The target is the ATP synthase F1 complex delta/epsilon subunit N-terminal domain-containing protein from Alphaproteobacteria.

Target sequence: MGKTMHTLTVKVLSHDGCQFDGEVASINIPSTGGPLGILPNHTPLMTSLVKGDVVIQKIDGSNKTISINGGVLDIKKDGVMILVS

Starting antibody Fv, numbered sequentially along each chain: VH: EVHLVESGGALVKPGGSLKLSCAASGFTLSNSLMSWVRQTPDKRLEWVATIFRSGKTPYYPDSVKGQFTISRDNAKNTLYLQMSSLKSEDTAMYYCSIVDDDDDEYWGQGTSVTVSS VL: DVLMTQTPLSLPVSLGDQASISCKSSQSLLSSNGDTYLEWYLQKPGQSPKLLVYKVSDRVSGVPDRFSGSGSGTDFTLKISRVEAEDLGTYYCFQSVNIPFAFGGGTKLEIK

Co-folded model of the target and the binder:
Amino acid sequence: MGKTMHTLTVKVLSHDGCQFDGEVASINIPSTGGPLGILPNHTPLMTSLVKGDVVIQKIDGSNKTISINGGVLDIKKDGVMILVS
Amino acid sequence: EVHLVESGGALVKPGGSLKLSCAASGFTLSNSLMSWVRQTPDKRLEWVATIFRSGKTPYYPDSVKGQFTISRDNAKNTLYLQMSSLKSEDTAMYYCSIVDDDDDEYWGQGTSVTVSS
Amino acid sequence: DVLMTQTPLSLPVSLGDQASISCKSSQSLLSSNGDTYLEWYLQKPGQSPKLLVYKVSDRVSGVPDRFSGSGSGTDFTLKISRVEAEDLGTYYCFQSVNIPFAFGGGTKLEIK
Repeated sequence: MGKTMHTLTVKVLSHDGCQFDGEVASINIPSTGGPLGILPNHTPLMTSLVKGDVVIQKIDGSNKTISINGGVLDIKKDGVMILVS
Repeated sequence: EVHLVESGGALVKPGGSLKLSCAASGFTLSNSLMSWVRQTPDKRLEWVATIFRSGKTPYYPDSVKGQFTISRDNAKNTLYLQMSSLKSEDTAMYYCSIVDDDDDEYWGQGTSVTVSS
Repeated sequence: DVLMTQTPLSLPVSLGDQASISCKSSQSLLSSNGDTYLEWYLQKPGQSPKLLVYKVSDRVSGVPDRFSGSGSGTDFTLKISRVEAEDLGTYYCFQSVNIPFAFGGGTKLEIK
């Protein structure tokens, strides 16, 4: 079962180490172009992040929030990397 | 050709433990979505555990959370279900179900678990 | 938790009849991405479940076009236009929008 169960693999890194690493339903991020929602199978994208919150919607319906001062978002076919400051 | 073979089902007493295996052949488990589903004697199907493609965070219903642990060994191409503190309501046929990297879905034939005094 | 209710429990048919199986959910199965994650499985006697239809109406490759899924929100239907002997068994609907994921109670399609 689970043919339609698609998830987003997300890693959030800072200079101090890994802040999050896992499979999630979606993320919302503070990009330079405004708030951006990322769903599974999003097309490749690289963009800068501004001060705000990275909100991670977990598969169980709960949320995790990581406050950031800025960073870089890198979306690839095999996962999402977020480098935060 | 793709095969999933469950094993490890047994008759056990209440409070006992079992570890079920699901061996895959004909494809590789890495990047697969993997689940255990049980069928109780009344033919109801219940989702029991899922581990998503990254293999990092497993999910369970509250009925088995803290009692069952899903895991995989990519080198052995095998999915596991560790069951502890077994109760009579855990009596069922246990199926593994896998969705591969191409979104093709496979099921094994099941392994029987009976929890009885 | 999302409750999945199937009717009828048993559906006796003659070969060549149309069959219609209902599945109702206690909550909408519409996901935030705009898809509805409702699936239909067939379990033939002595076999494991097999996926027939996903996203309400999409047939898995190799499933005959006599199988037709429909519905939205909380109300869903699987229709079989001309029942064949290979279609006999128990049909289950399944939702994968909310944990815990859940199957319906089953509908047994059998010969009159």

All structures and binding changes described here are computational predictions, not experimental observations.

The first variant combines heavy-chain L33->Q/S54->K with light-chain Y54->V, and predicted affinity is much lower than for the starting design. Originally, heavy-chain L33 rests against target M5, S54 hydrogen-bonds to target E23, and light-chain Y54 lies against target K3 and T4. The variant cannot be placed reliably on the target, so its contacts are unknown.

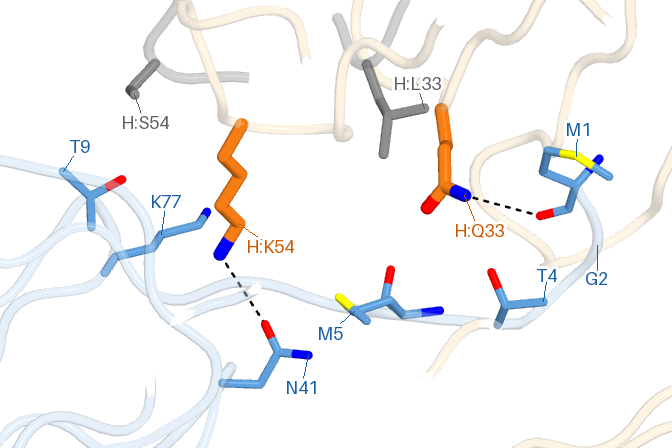
Heavy-chain L33->Q/S54->K with target residues including M1, M5 and T9; old side chains are gray, new ones orange and the target blue. Throughout, dashed lines are the polar contacts of just the one model drawn; the text follows the consensus of the predictions, so the two can differ.

With heavy-chain L33->N/S54->L, predicted binding is reduced. Again there is no dependable bound structure. Asparagine is a polar replacement beside the hydrophobic target M5, and leucine has no hydroxyl to offer target E23, so either could be responsible.

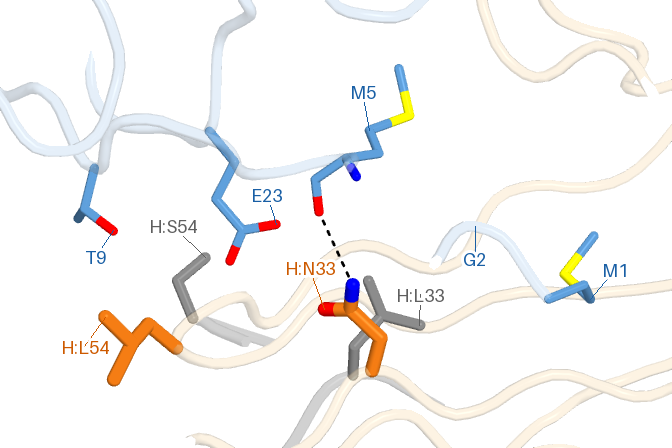
Heavy-chain L33->N/S54->L with target M1, M5 and E23.

Pairing heavy-chain L33->N with light-chain F94->Y/S96->K gives a far lower predicted affinity. All three original residues touch target M5, and F94 also meets target M1. No trustworthy pose emerges, but adding polar and charged groups around these methionines is a plausible cost.

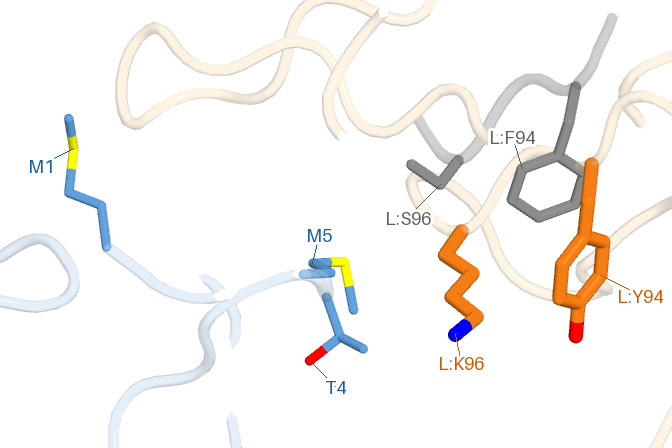
Light-chain F94->Y/S96->K with target M1, T4 and M5.

For heavy-chain S54->Y with light-chain Y54->T/F101->N, predicted binding is greatly reduced. The mutations put a bulky ring at the serine that bonds to target E23, while removing aromatic surfaces from target K3, T4 and M5. The binding mode is uncertain, and their effects cannot be separated.

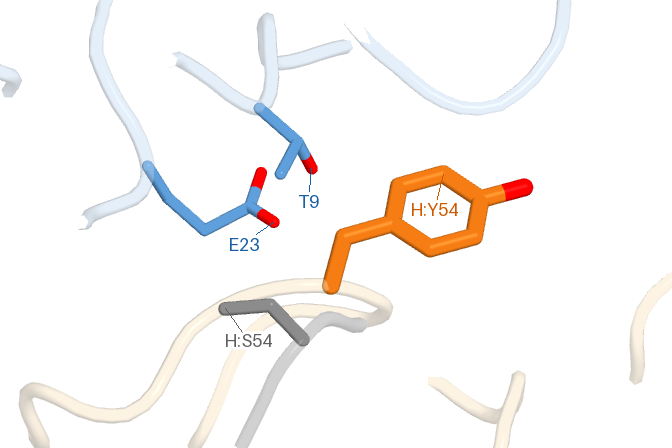
Heavy-chain S54->Y with target T9 and E23.

Heavy-chain Y59->W/V99->D with light-chain E39->Y lowers predicted affinity sharply. In the starting design, Y59 lies against target I59 and D60, V99 covers target G2 and K3, and E39 hydrogen-bonds to target T4. Larger rings and a charge in place of valine may fit these sites poorly, though no reliable structure is available to check.

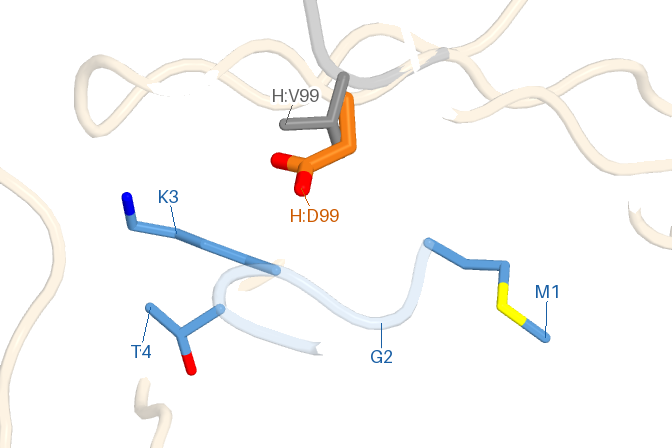
Heavy-chain V99->D with target M1, G2, K3 and T4.

With heavy-chain Y59->H and light-chain N98->R, predicted binding is improved. N98 had no stable contact, whereas the arginine in this CDR-L3 position reaches target D60 and G61. A positive side chain should suit the acidic D60, although no salt bridge is seen. The histidine only grazes target E23 and I59, suggesting that arginine may be the useful change. Light-chain I99 also gains a backbone hydrogen bond with target I59, while heavy-chain L33 loses target M5. Both mutations are carried forward in the best design so far.

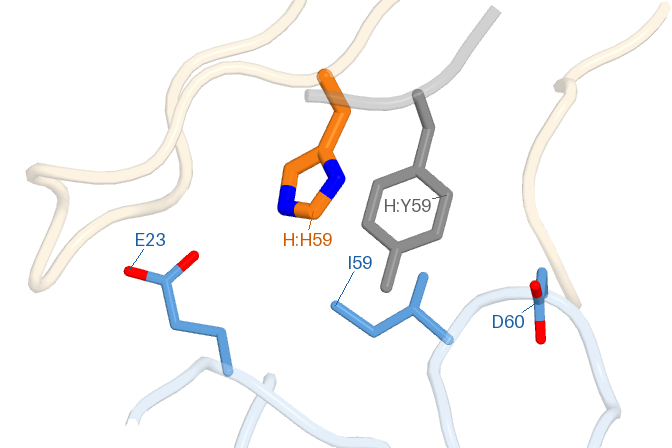
Heavy-chain Y59->H with target E23, I59 and D60.

Light-chain S32->P/N33->D/I99->A is added next, and predicted affinity is higher. Alanine keeps the backbone hydrogen bond to target I59 and the contacts with target I59 and D60, so a large side chain seems unnecessary here. In CDR-L1, P32 makes no lasting contact, and D33 touches target L39 more lightly than asparagine did. Heavy-chain L33 regains target M5 and heavy-chain K56 lies against target D21, though also near the like-charged target K11. These shifts do not clearly explain the gain. All three mutations are kept.

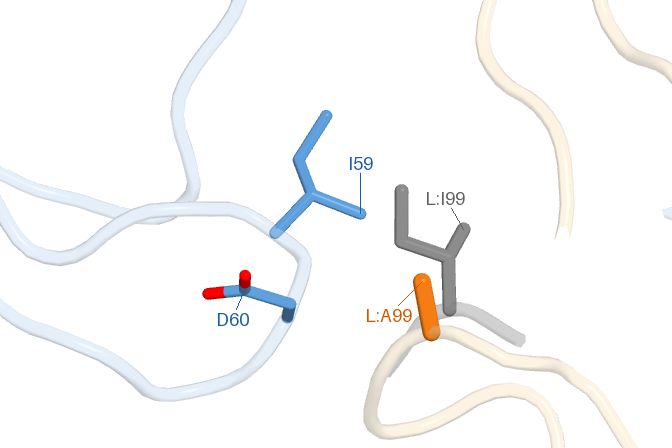
Light-chain I99->A with target I59 and D60.

Heavy-chain S54->T/P58->I/H59->Y, all in CDR-H2, improves predicted binding. Threonine retains serine's hydrogen bond to target E23 and adds one through the backbone. Heavy-chain R53 and T57 also gain hydrogen bonds with that glutamate. The restored Y59 bonds to the backbone of target I59 and extends to target D60. I58 makes no steady contact, although replacing proline may let the loop settle differently. The richer hydrogen bonding probably helps, and this variant becomes the best design so far.

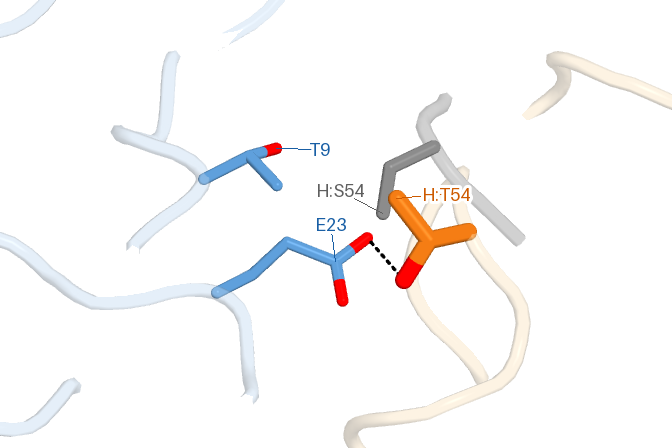
Heavy-chain S54->T with target T9 and E23.

Predicted affinity is much lower for heavy-chain K56->R/Y59->W with light-chain R98->S. R56 preserves the salt bridge to target D21 but not lysine's packing there. W59 still covers target I59 and D60 but loses tyrosine's hydrogen bond, and S98 no longer reaches target D60. Light-chain A99 also lets go of target I59, and heavy-chain F52 of target M5. A weaker hold around the target's I59–D60 loop is one likely cause.

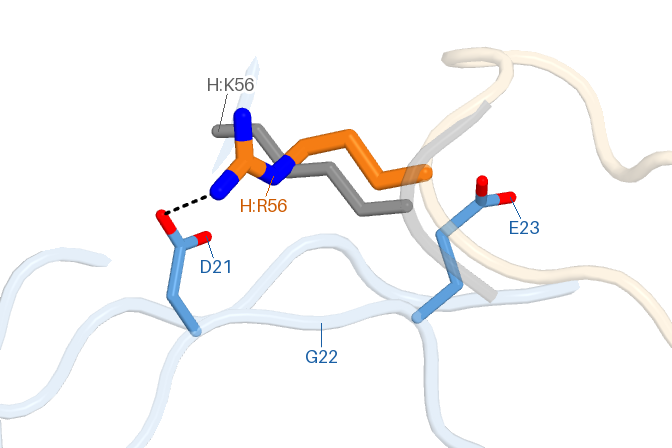
Heavy-chain K56->R with target D21, G22 and E23.

Heavy-chain T54->S with light-chain D33->N/A99->I restores three starting residues, and predicted binding is reduced. Serine still hydrogen-bonds to target E23 but loses threonine's close packing, while N33 only brushes target H6 and L39. I99 touches target I59 and D60 without the backbone hydrogen bond. Isoleucine made that bond in an earlier design, so its effect appears to depend on its surroundings.

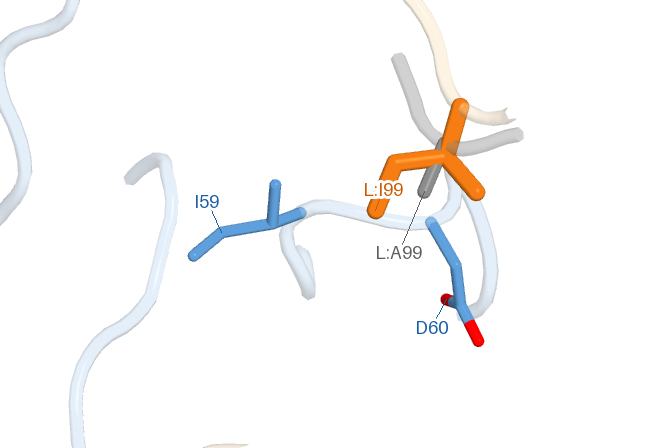
Light-chain A99->I with target I59 and D60.

Under heavy-chain F52->G/T57->Q, predicted affinity falls steeply. F52 normally spans target M5, T7, E23 and I59, and T57 hydrogen-bonds to both the side chain and backbone of target E23. No convincing complex is predicted. Glycine presumably leaves a gap where the ring was, and glutamine may be too long to reproduce threonine's bonds.

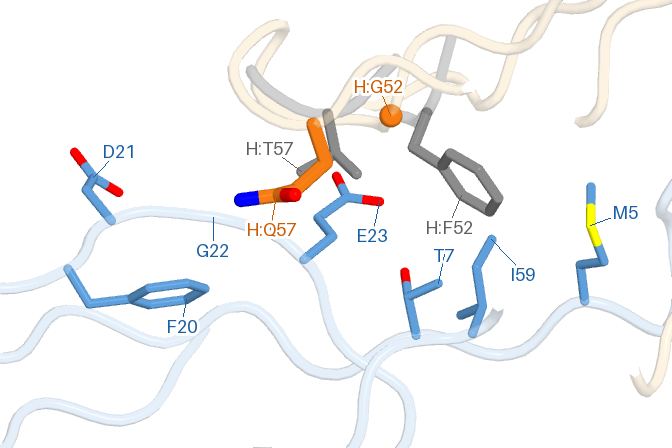
Heavy-chain F52->G/T57->Q with target M5, T7, E23 and I59.

Heavy-chain D104->M with light-chain S96->A leaves predicted binding essentially unchanged. Heavy-chain position 104 only skims target K3 with either side chain. Alanine gives up serine's hydrogen bond to target T4 and most of its contact with target M5. New contacts from light-chain Y37 to target M5 and light-chain E39 to the backbone of target G2 may compensate. Neither mutation is kept.

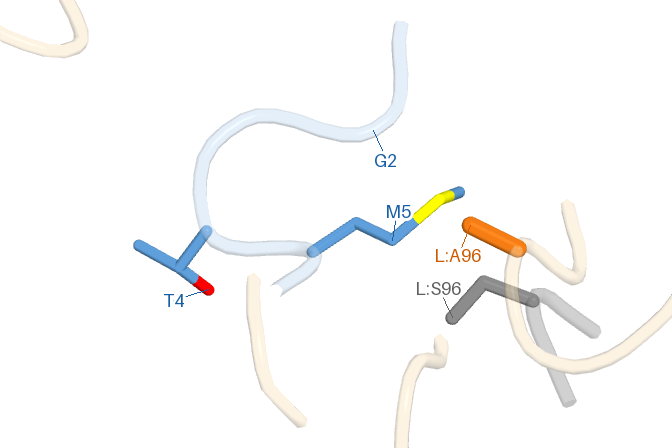
Light-chain S96->A with target G2, T4 and M5.

For heavy-chain F52->I with light-chain Y37->F, predicted affinity is lower. F37 meets target T4 just as tyrosine did. I52 keeps target T7 and E23 but loses target M5 and I59, and neighboring heavy-chain R53 and T57 loosen their hold on target E23. This suggests that hydrophobicity alone cannot replace the reach of the flat ring.

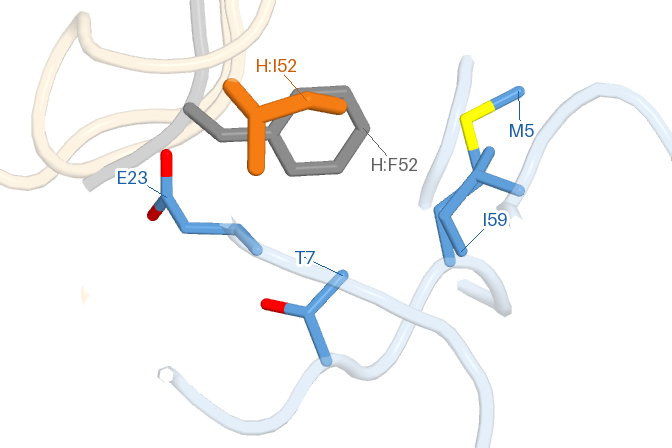
Heavy-chain F52->I with target M5, T7, E23 and I59.

Predicted binding is strongly reduced by heavy-chain S35->I/K56->L/D104->Y. L56 still touches target D21 but cannot form the salt bridge, and Y104 has no persistent contact. I35 remains against target M1, yet heavy-chain S97 and E105 lose their hydrogen bonds to that residue's backbone, and heavy-chain D103 loses its bond to target K3. The larger isoleucine may crowd the target's N-terminus, compounding the lost charge pair.

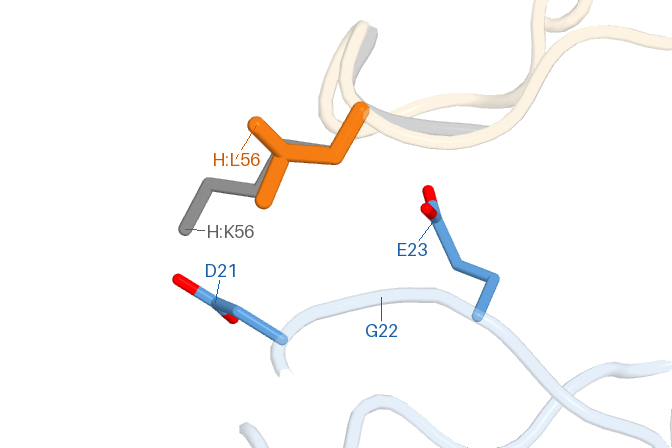
Heavy-chain K56->L with target D21, G22 and E23.

The variant with heavy-chain F52->Y/S97->R and light-chain S96->Y has a much lower predicted affinity. Y52 loses target M5, R97 loses serine's hydrogen bond to target M1, and Y96 gives up the bond to target T4 and only grazes target M5. The pose shifts, separating target M1 from heavy-chain S35 and V37. Large side chains at the two serine positions probably leave too little room for the target's N-terminal segment.

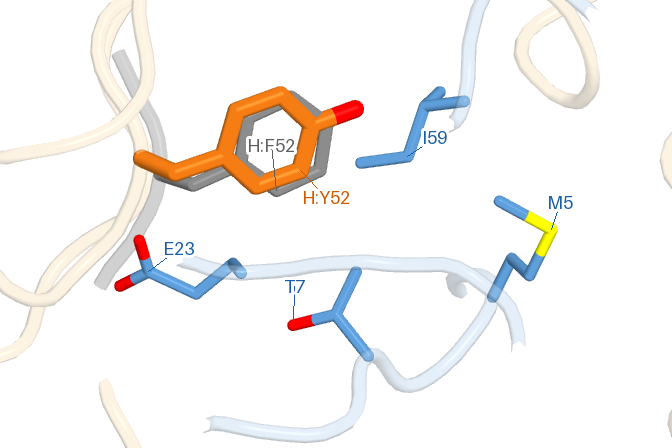
Heavy-chain F52->Y with target M5, T7, E23 and I59.

With heavy-chain F52->W/V99->L and light-chain R98->Y, predicted binding is substantially reduced. Tryptophan, like isoleucine and tyrosine at this position, misses target M5. L99 keeps valine's contacts with target G2 and K3, while Y98 touches target G61 instead of D60. Hydrogen bonds from heavy-chain R53, Y59 and E105 to the target also disappear, so the cost may be spread across the interface.

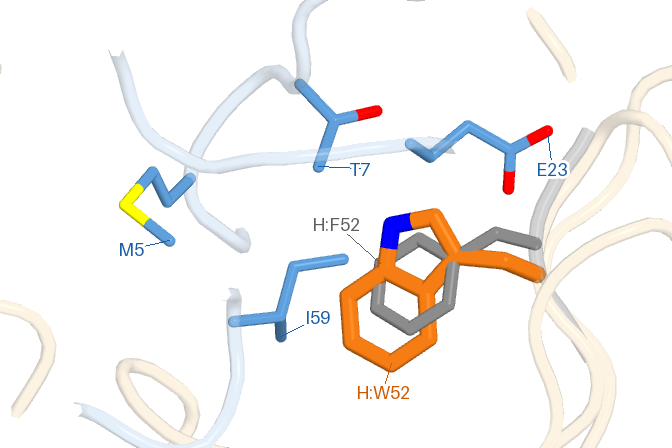
Heavy-chain F52->W with target M5, T7, E23 and I59.

Predicted affinity stays about the same with heavy-chain S30->T and light-chain S96->A. Neither residue at heavy-chain position 30 engages the target steadily. A96 again lacks the hydrogen bond to target T4, while light-chain E39 gains bonds to the backbone of target G2 and K3. As lysine and tyrosine at light-chain position 96 both accompanied large losses, small size may matter more there than the hydroxyl. The best design so far is retained.

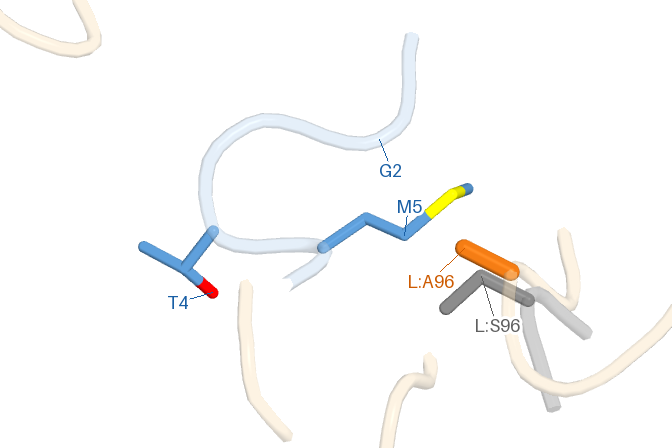
Light-chain S96->A with target G2, T4 and M5.

Heavy-chain F52->G/T57->V/D103->N gives a far lower predicted affinity. The central ring is removed again, and valine matches threonine's shape without the hydroxyl for bonding to target E23. D103 bonds to target K3 through its backbone, which asparagine could in principle preserve. The bound arrangement is too uncertain to tell which change matters most.

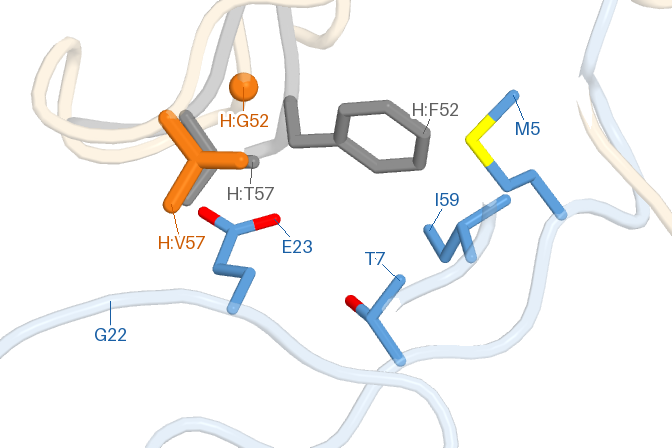
Heavy-chain F52->G/T57->V with target M5, T7, E23 and I59.

The best design overall carries heavy-chain S54->T/P58->I and light-chain S32->P/N33->D/N98->R/I99->A, with heavy-chain Y59 back as it began. Its predicted affinity is much higher than the starting design's, and its interface is modelled with confidence.

Final sequence: VH: EVHLVESGGALVKPGGSLKLSCAASGFTLSNSLMSWVRQTPDKRLEWVATIFRTGKTIYYPDSVKGQFTISRDNAKNTLYLQMSSLKSEDTAMYYCSIVDDDDDEYWGQGTSVTVSS VL: DVLMTQTPLSLPVSLGDQASISCKSSQSLLSPDGDTYLEWYLQKPGQSPKLLVYKVSDRVSGVPDRFSGSGSGTDFTLKISRVEAEDLGTYYCFQSVRAPFAFGGGTKLEIK

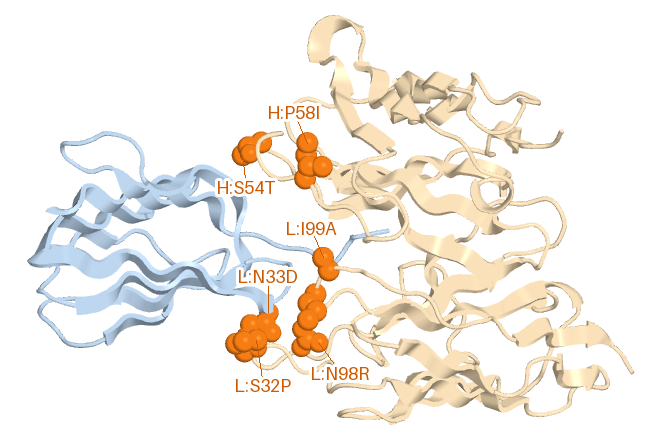
The final complex, with the target pale blue, the binder pale orange and side chains that differ from the start as orange spheres.

The predictions favor a binder that cradles the target's N-terminal M1–M5 between its two chains. Hydrophobic heavy-chain L33, V37, W47 and W107 and light-chain Y41, F94 and F101 surround the methionines, while heavy-chain S97, D103 and E105 supply hydrogen bonds to target M1 and K3. Small residues appear preferable at heavy-chain positions 35 and 97 and light-chain position 96. Phenylalanine is favored at heavy-chain position 52, where it links target M5, T7, E23 and I59.

Around that core, the predictions favor threonines at heavy-chain positions 54 and 57 for target E23, and heavy-chain K56 for target D21. The target's I59–D60 loop is best served by heavy-chain Y59 and light-chain R98 and A99. They disfavor replacing heavy-chain F52, crowding the target's N-terminus, adding polar groups beside its methionines, or losing the hydroxyls at target E23. Because every variant changes several residues together, these single-position preferences remain inferences.